# Editing a nanobody against a Butyrivibrio N-acetylglutamate synthase

The site on this GNAT-family N-acetylglutamate synthase from Butyrivibrio mixes glutamates and lysines with aromatic and aliphatic side chains. A binder must cover the nonpolar surface while leaving nearby charges with suitable partners or access to water. All structures and binding outcomes here are computed from models of the complex, not measured.

Target sequence: MDIREADITDILEILRLIEASYTPYRDLIKDIDIPEYSYEEIHELLAESQSDIWIAVEKGKIVGMAAGTEFGPCSYHLKMMFVIGESQHRGVGSALLESFEKRGIERHYSLLTANYLDWAKWSGLFYKKHGYREYVAEDEKTCPDIKKQAEFLRKIGKLNNGDKHLIWKMKS

Starting nanobody: QVQLVESGGGLVQVGGSLRLSCVVSGSLFKEYIVGWYRQAPGKRREMVADIVGDGRADYAGSVKGRFTISRDNAKKTSYLQMNNVKPEDTGVYYCRLEQYTDYWGQGTQVTVSS

Computed backbone of the complex, before any changes:
């Protein structure tokens, strides 16, 4: 397995990966919130100076991806994480998370943040295994960015409705 | 690079209508809240309306029932439909993209005449 930064030639395979990562759950989870991206949207994400995209490659095939973005002066946010379902025990997610965390450390952010959807309980366990914990209001004293992230998620309807859990970890 | 370009401003008679547009490039538009703000001479820039990616909108009390904000995520465009305009609606109208960092357009002038 090889982890590298994505480029423009990877876009179509990234789109296929995102679709394939949700295929097992389409009929199992009622009203599943499946993210849909166009070619142009992934192209623009690649061009954002504040964003980074990693892909995991096995035998010439993209089997996972992650995207990190600067969310404010003190936080680096894991915006996207997709792993193909057959890779559940292979450490693909952990390797992508390590690349994200290394970049956050290199850029000197105080917090590393992520979200997970309530129906994706294995994501919650995965992040907690890696030292992430649930946001609480007291955390706003550590980094004001976490407050703005929570306020934004509430405004768009993705926090306090059970759909998304904001989690974070202190870089070290 | 994120860029916002407002258009559709101009002269409009009291009680008339005008439609403003904001075209955005260089961002994942659907992930941002789009806001419209206005500034009259000598006053602070004030919120007029905003709209989240799923179409839920909020309005300032002074424009509620008269103005409608909308967005077209495929075209990366937000619209502000201004109906039954009043002299106090005169000002420069700005488009804003909001998540954590704010991006602002250059503004478009709206002048309401009797």

Numbering is sequential along each chain, without an antibody scheme. Each mutant is made from, and compared with, the working design, the best one so far.

## V52N + R56K

Binder Val52 and Arg56, in CDR2, both rest against target Ile156, and Arg56 hydrogen-bonds to its backbone. Adding V52N + R56K should weaken binding. The mutant cannot be placed reliably; asparagine may be too polar for Ile156, and lysine offers fewer hydrogen-bond donors than arginine.

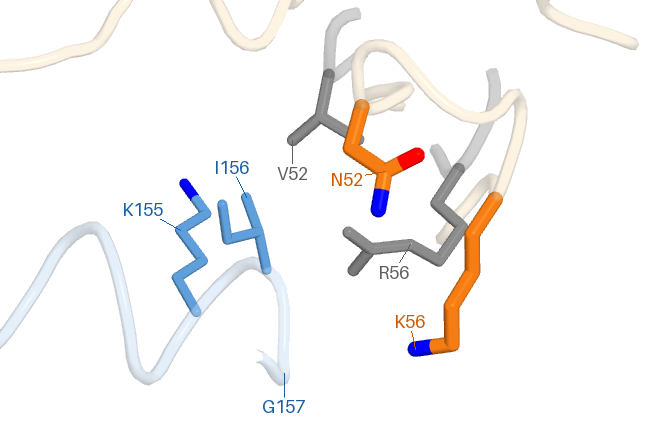
R56K and V52N near target Lys155 and Ile156, with old side chains gray, new ones orange and target residues blue. Each close-up shows one of several predicted models, with close polar atoms joined by dashes; the text follows the consensus of the predictions, so the two can differ.

## G26K + Y100K

Binder Gly26 in CDR1 grazes target Glu44 and Glu48, while Tyr100 in CDR3 lies against target Phe71. Once G26K + Y100K is made, the predicted interaction is undermined. No dependable pose emerges, perhaps because lysine cannot replace the aromatic contact.

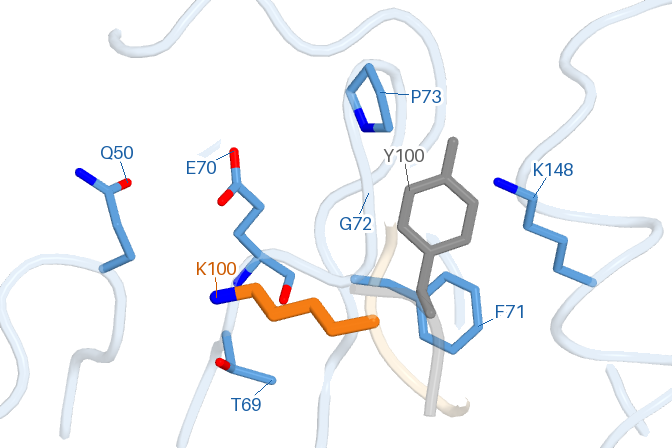
Y100K near target Phe71, Gly72 and Pro73.

## E31V + Q99M

Binder Glu31 forms a salt bridge with target Lys79, and Gln99 leans on target Phe152. E31V + Q99M sharply reduces predicted binding. The complex is uncertain, but valine cannot pair with Lys79, a plausible cost.

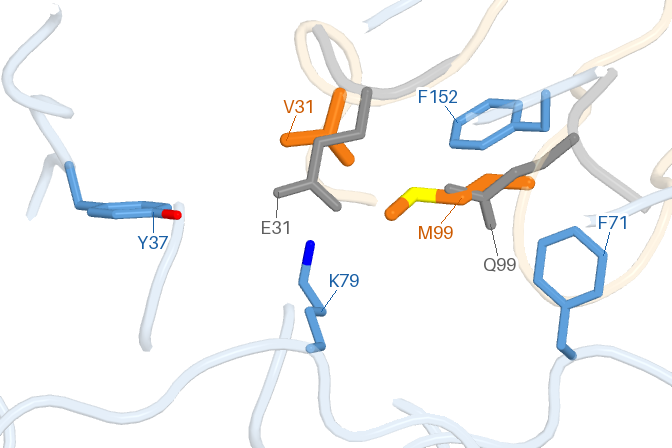
Q99M and E31V with target Lys79 and Phe152.

## I33V + R56S

Binder Ile33 nestles among target Phe152, Lys155 and Ile156, and Arg56 also holds Ile156. By the model's reckoning, I33V + R56S is a weaker binder. Its position is unresolved; both shorter side chains may leave this helix poorly covered.

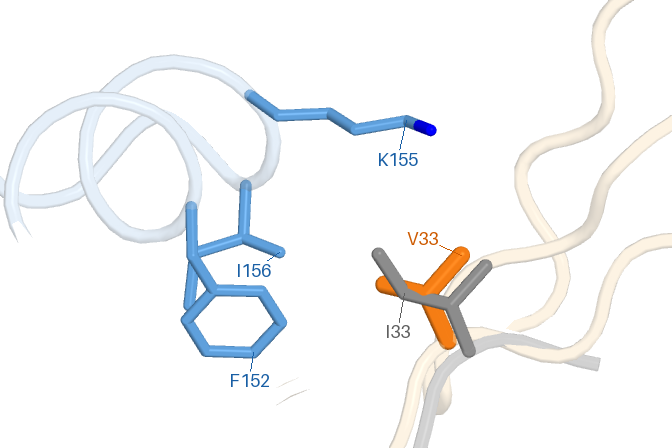
I33V beside target Phe152, Lys155 and Ile156.

## L28G + Y103E

Binder Leu28 sits against target Glu41, and Tyr103 just brushes target Gln50. Next to the working design, L28G + Y103E is predicted to bind far worse, with no trustworthy pose. Glycine removes the leucine's contact surface and may loosen CDR1, though the added acid could also contribute.

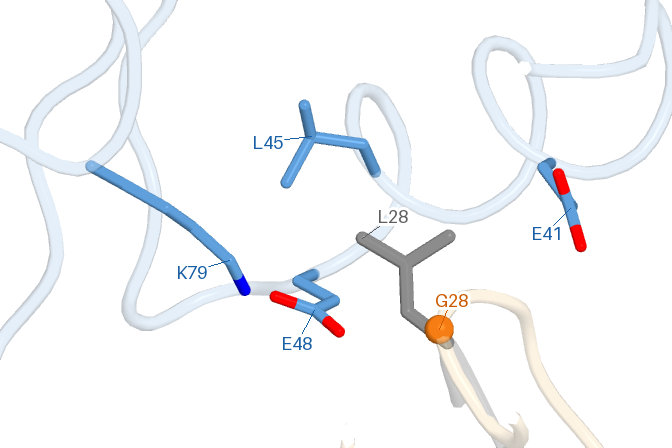
L28G, laid onto the earlier design's pose, near target Glu41, Leu45 and Glu48.

## K30R + E98N

Binder Lys30 forms a salt bridge with target Glu41, touches Tyr37 and hydrogen-bonds to the Glu36 backbone. Binder Glu98 skims target Phe152. For K30R + E98N, predicted affinity goes up, and both edits enter the working design.

Arg30 keeps the lysine's contacts, Asn98 stays marginal, and binder Asp58 gains a salt bridge with target Lys155. Arginine's broader charged group and the removal of an acid may both suit this glutamate-rich site, but their effects cannot be separated.

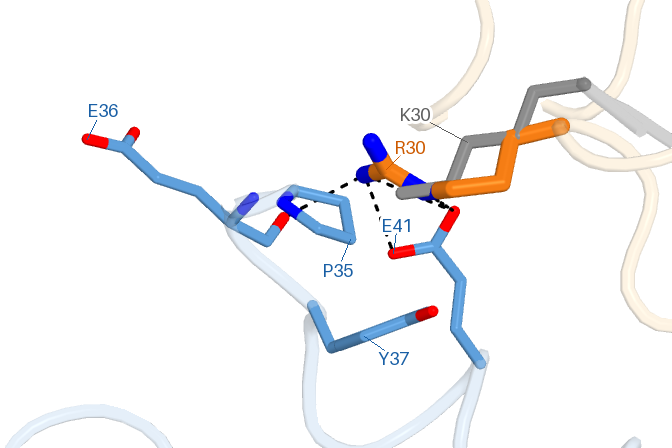
K30R with target Glu36, Tyr37 and Glu41.

## G26N + L28K

Binder Gly26 lies at the edge of target Glu48. Leu28 now touches target Glu41 and Leu45, and its backbone hydrogen-bonds to Glu48. Adding G26N + L28K should make binding much weaker. No pose is convincing; despite the neighboring acids, position 28 may need a nonpolar side chain to face Leu45.

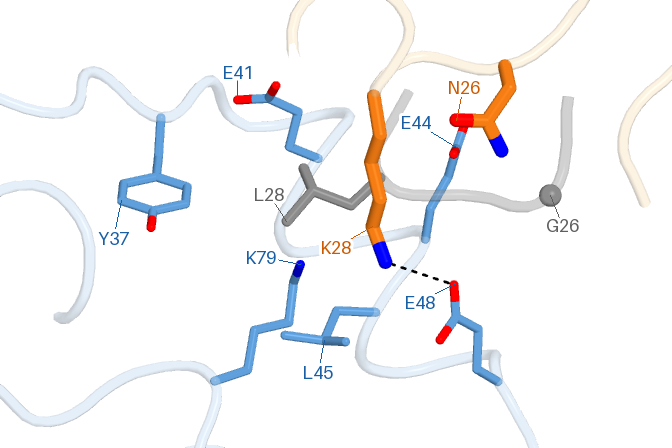
L28K and G26N near target Glu41, Leu45 and Glu48.

## L28W + R56Y

Binder Leu28 covers target Glu41 and Leu45, while Arg56 hydrogen-bonds to the backbone of target Lys155 and Ile156. With L28W + R56Y, the modeled interaction is severely undermined.

Trp28 reaches target Tyr37, Leu45, Lys79 and Met80, but Tyr56 finds no lasting partner. Binder Glu31 and Tyr32 lose hydrogen bonds to target Tyr37 and Gln50, and framework Lys76 stops resting on target Glu44. The bulky indole may displace CDR1, gaining contacts at its neighbors' expense.

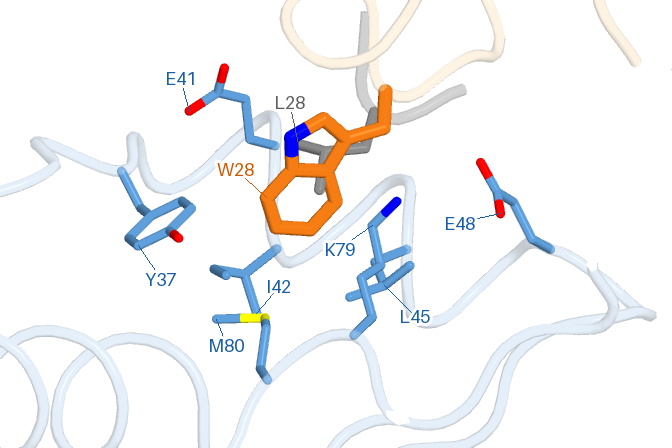
L28W among target Tyr37, Leu45, Lys79 and Met80.

## I33T + V52P

Binder Ile33 and Val52 together cover target Lys155 and Ile156, with Ile33 also meeting Phe152. I33T + V52P greatly reduces predicted binding and leaves the pose undetermined. Threonine brings a hydroxyl to a nonpolar patch, and proline may distort CDR2.

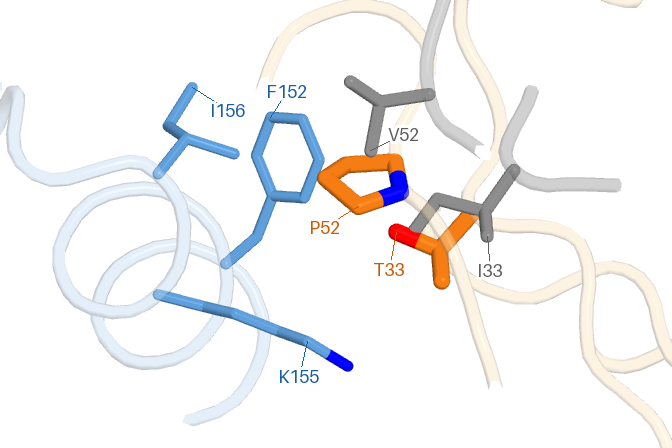
I33T and V52P facing target Phe152, Lys155 and Ile156.

## D50T + N98D

Binder Asp50 pairs with target Lys155, and Asn98 makes only glancing contact with target Phe152. The model rates D50T + N98D a much weaker binder, without settling on a complex. Threonine forfeits the salt bridge, and an acid at position 98 evidently does not compensate.

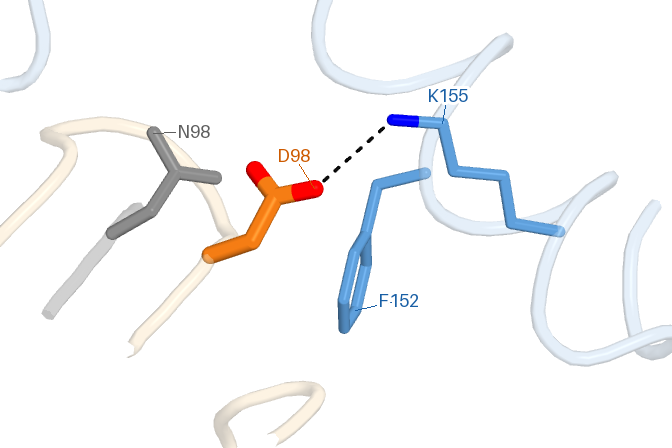
N98D near target Phe152 and Lys155.

## S27T + Y32W

Binder Ser27 hardly reaches target Glu44 and Glu48, and Tyr32 hydrogen-bonds to target Gln50. Next to the working design, S27T + Y32W is expected to bind better, and both edits are carried forward.

Thr27 rests against Glu48 and hydrogen-bonds to it, while its backbone bonds to Glu44. Trp32 only grazes Gln50, and binder Glu31 loses its hydrogen bond to target Tyr37. The contacts suggest that threonine's methyl and hydroxyl suit Glu48, although the edit is not tested alone.

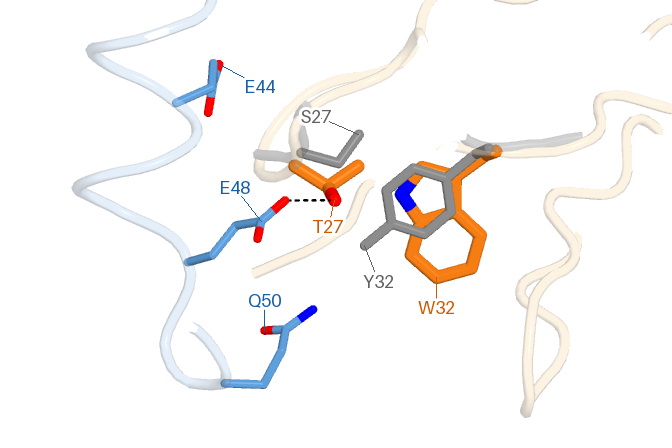
S27T and Y32W with target Glu44, Glu48 and Gln50.

## R30L + Y100K

Binder Arg30 engages target Pro35, Glu36, Tyr37 and Glu41. Tyr100 now spreads over target Phe71, Gly72 and Pro73 and hydrogen-bonds to Asp145 and Lys148. Predicted affinity drops steeply for R30L + Y100K. No reliable complex results, plausibly because a salt bridge and a broad aromatic contact go together.

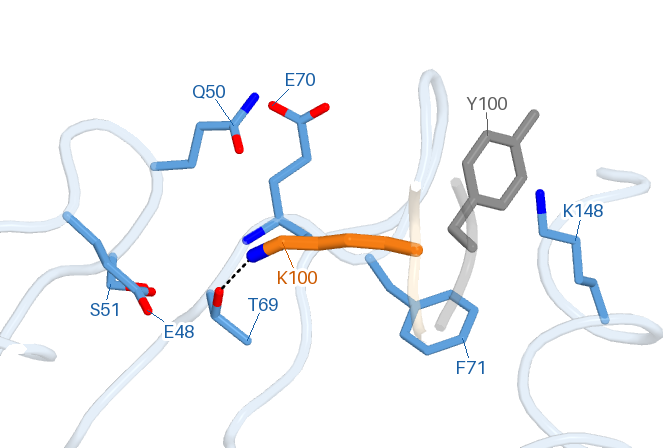
Y100K near target Glu70, Phe71 and Lys148.

## T27R + R56W

Binder Thr27 hydrogen-bonds to target Glu44 and Glu48, and Arg56 to the backbone of target Lys155 and Ile156. Adding T27R + R56W should weaken binding.

Arg27 keeps the backbone bond to Glu44 and still touches Glu48, but loses the hydrogen bond there without forming a salt bridge. Trp56 has no steady partner, and binder Leu28 slips off target Leu45. Complementary charge seems insufficient without the geometry to use it.

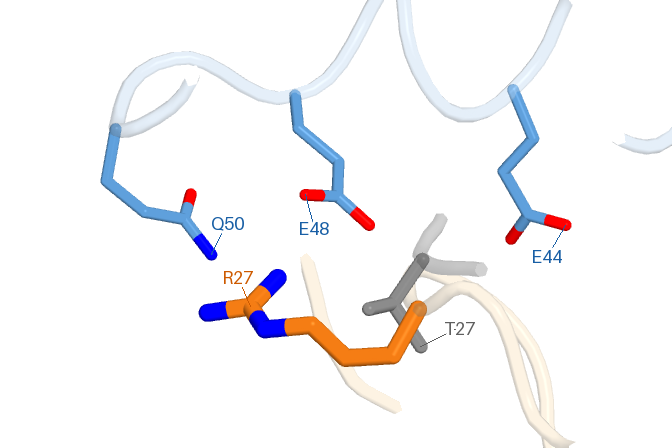
T27R with target Glu44 and Glu48.

## R30H + R56Q

Binder Arg30 pairs with target Glu41 and holds the Glu36 backbone, while Arg56 holds that of target Lys155 and Ile156. Once R30H + R56Q is made, the predicted interaction is badly undermined.

His30 contacts only Glu41, through a hydrogen bond rather than a salt bridge, and Gln56 makes no consistent contact. Binder Gly26 and Thr27 lose their bonds to target Glu44, as does Tyr100 to target Asp145. Both replacements probably lack arginine's reach.

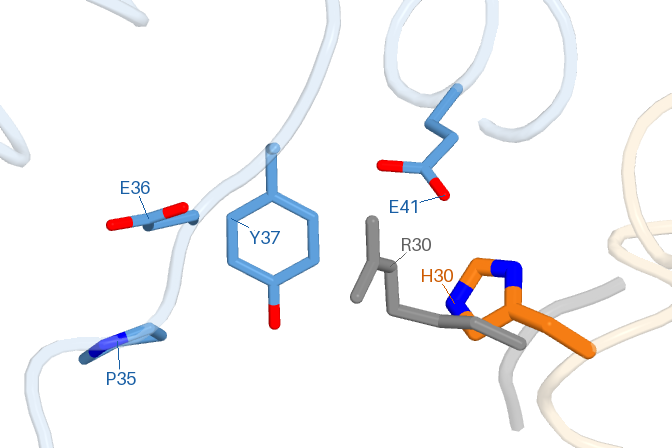
R30H near target Glu36, Tyr37 and Glu41.

## W32Y + Q99N

Binder Trp32 brushes target Gln50, and Gln99 lies against target Phe152. W32Y + Q99N reduces predicted binding.

Tyr32 regains its hydrogen bond to Gln50 and Asn99 still meets Phe152, so the local contacts do not explain the decline. Binder Tyr100, however, loses packing against target Asp145 and its backbone bond to Lys148, suggesting a shift in CDR3.

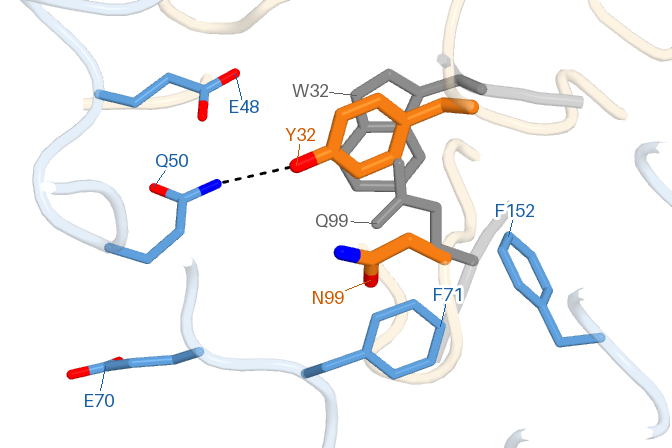
Q99N and W32Y with target Gln50 and Phe152.

## L28V + R30F

Binder Leu28 touches target Glu41, Leu45 and Glu48, and Arg30 bridges target Glu36, Tyr37 and Glu41. By the model's reckoning, L28V + R30F is a weaker binder.

Val28 keeps Glu41 and Leu45 but loses the backbone bond to Glu48, and Phe30 retains only Tyr37. Binder Gly26 and Thr27 again lose their bonds to target Glu44. Nonpolar contact apparently cannot replace this polar network.

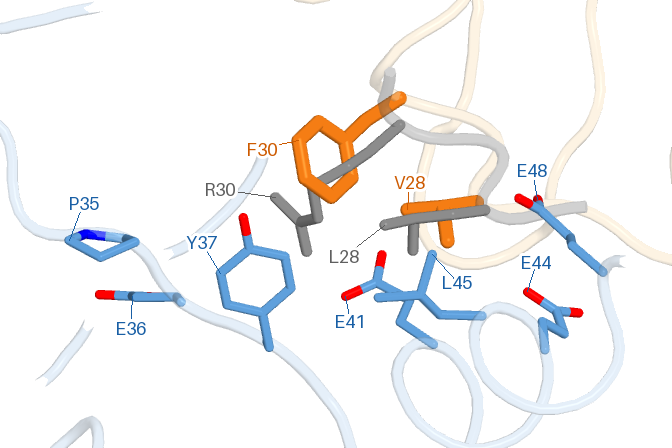
L28V and R30F near target Tyr37, Glu41 and Leu45.

## D54S + T101Y

Binder Asp54 only skirts target Ile156, and Thr101 has no regular partner. Next to the working design, D54S + T101Y is predicted to bind better, and both edits are kept.

Tyr101 hydrogen-bonds to target Glu70 and lies against Gly72, while Ser54 makes no steady contact. The new tyrosine contacts plausibly outweigh several costs. Binder Arg56 and Tyr100 lose hydrogen bonds to target Ile156 and Asp145, and binder Glu31 and Arg56 approach like charges on target Glu48 and Lys155.

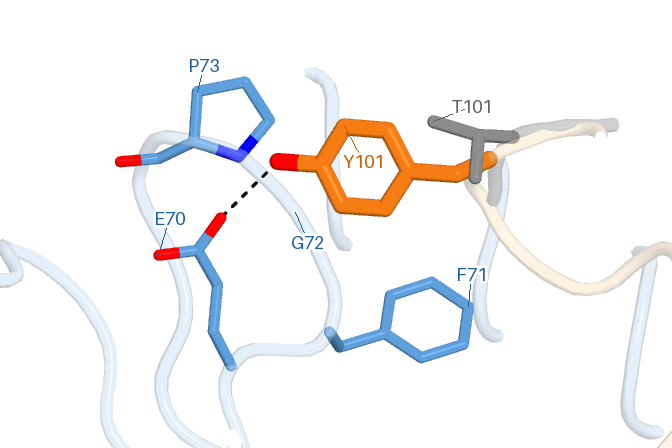
T101Y beside target Glu70 and Gly72.

## The resulting design

The best design overall carries S27T + K30R + Y32W + D54S + E98N + T101Y. Its interface is modeled with confidence, and it is predicted to bind far better than the starting nanobody.

Final sequence: QVQLVESGGGLVQVGGSLRLSCVVSGTLFREWIVGWYRQAPGKRREMVADIVGSGRADYAGSVKGRFTISRDNAKKTSYLQMNNVKPEDTGVYYCRLNQYYDYWGQGTQVTVSS

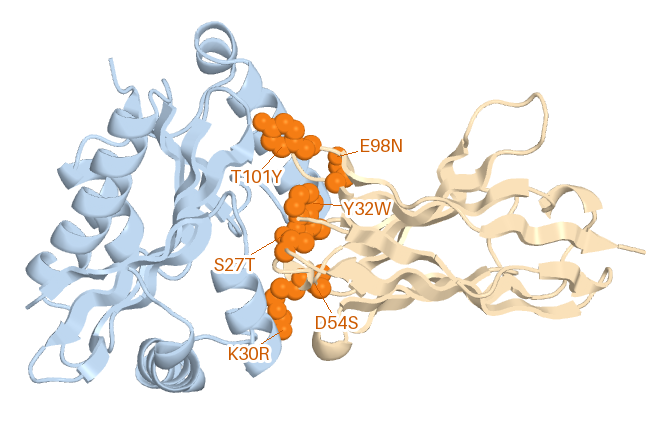
The final complex, with the target pale blue, the binder pale orange and side chains that differ from the start as orange spheres.

## What the target asks of a binder

Because the edits come in pairs, preferences at single positions remain inferences. Along the target's acidic helix, the predictions favor a small hydroxyl side chain at binder position 27 for Glu48, a medium nonpolar one at 28 for Leu45, and a long cation at 30 for Glu41 and the Glu36 backbone. Binder Glu31 and Lys76 supply salt bridges to target Lys79 and Glu44.

Around target Phe152, Lys155 and Ile156, they favor binder Ile33, Val52 and Gln99 for packing, acids at 50 and 58 for Lys155, and arginine at 56 for the backbone. Tyrosines at binder positions 100 and 101 suit the target stretch from Glu70 to Pro73.

The predictions disfavor removing salt bridges, shrinking or polarizing the nonpolar contacts, crowding position 28, replacing Arg56, and adding positive charge merely because a glutamate is near.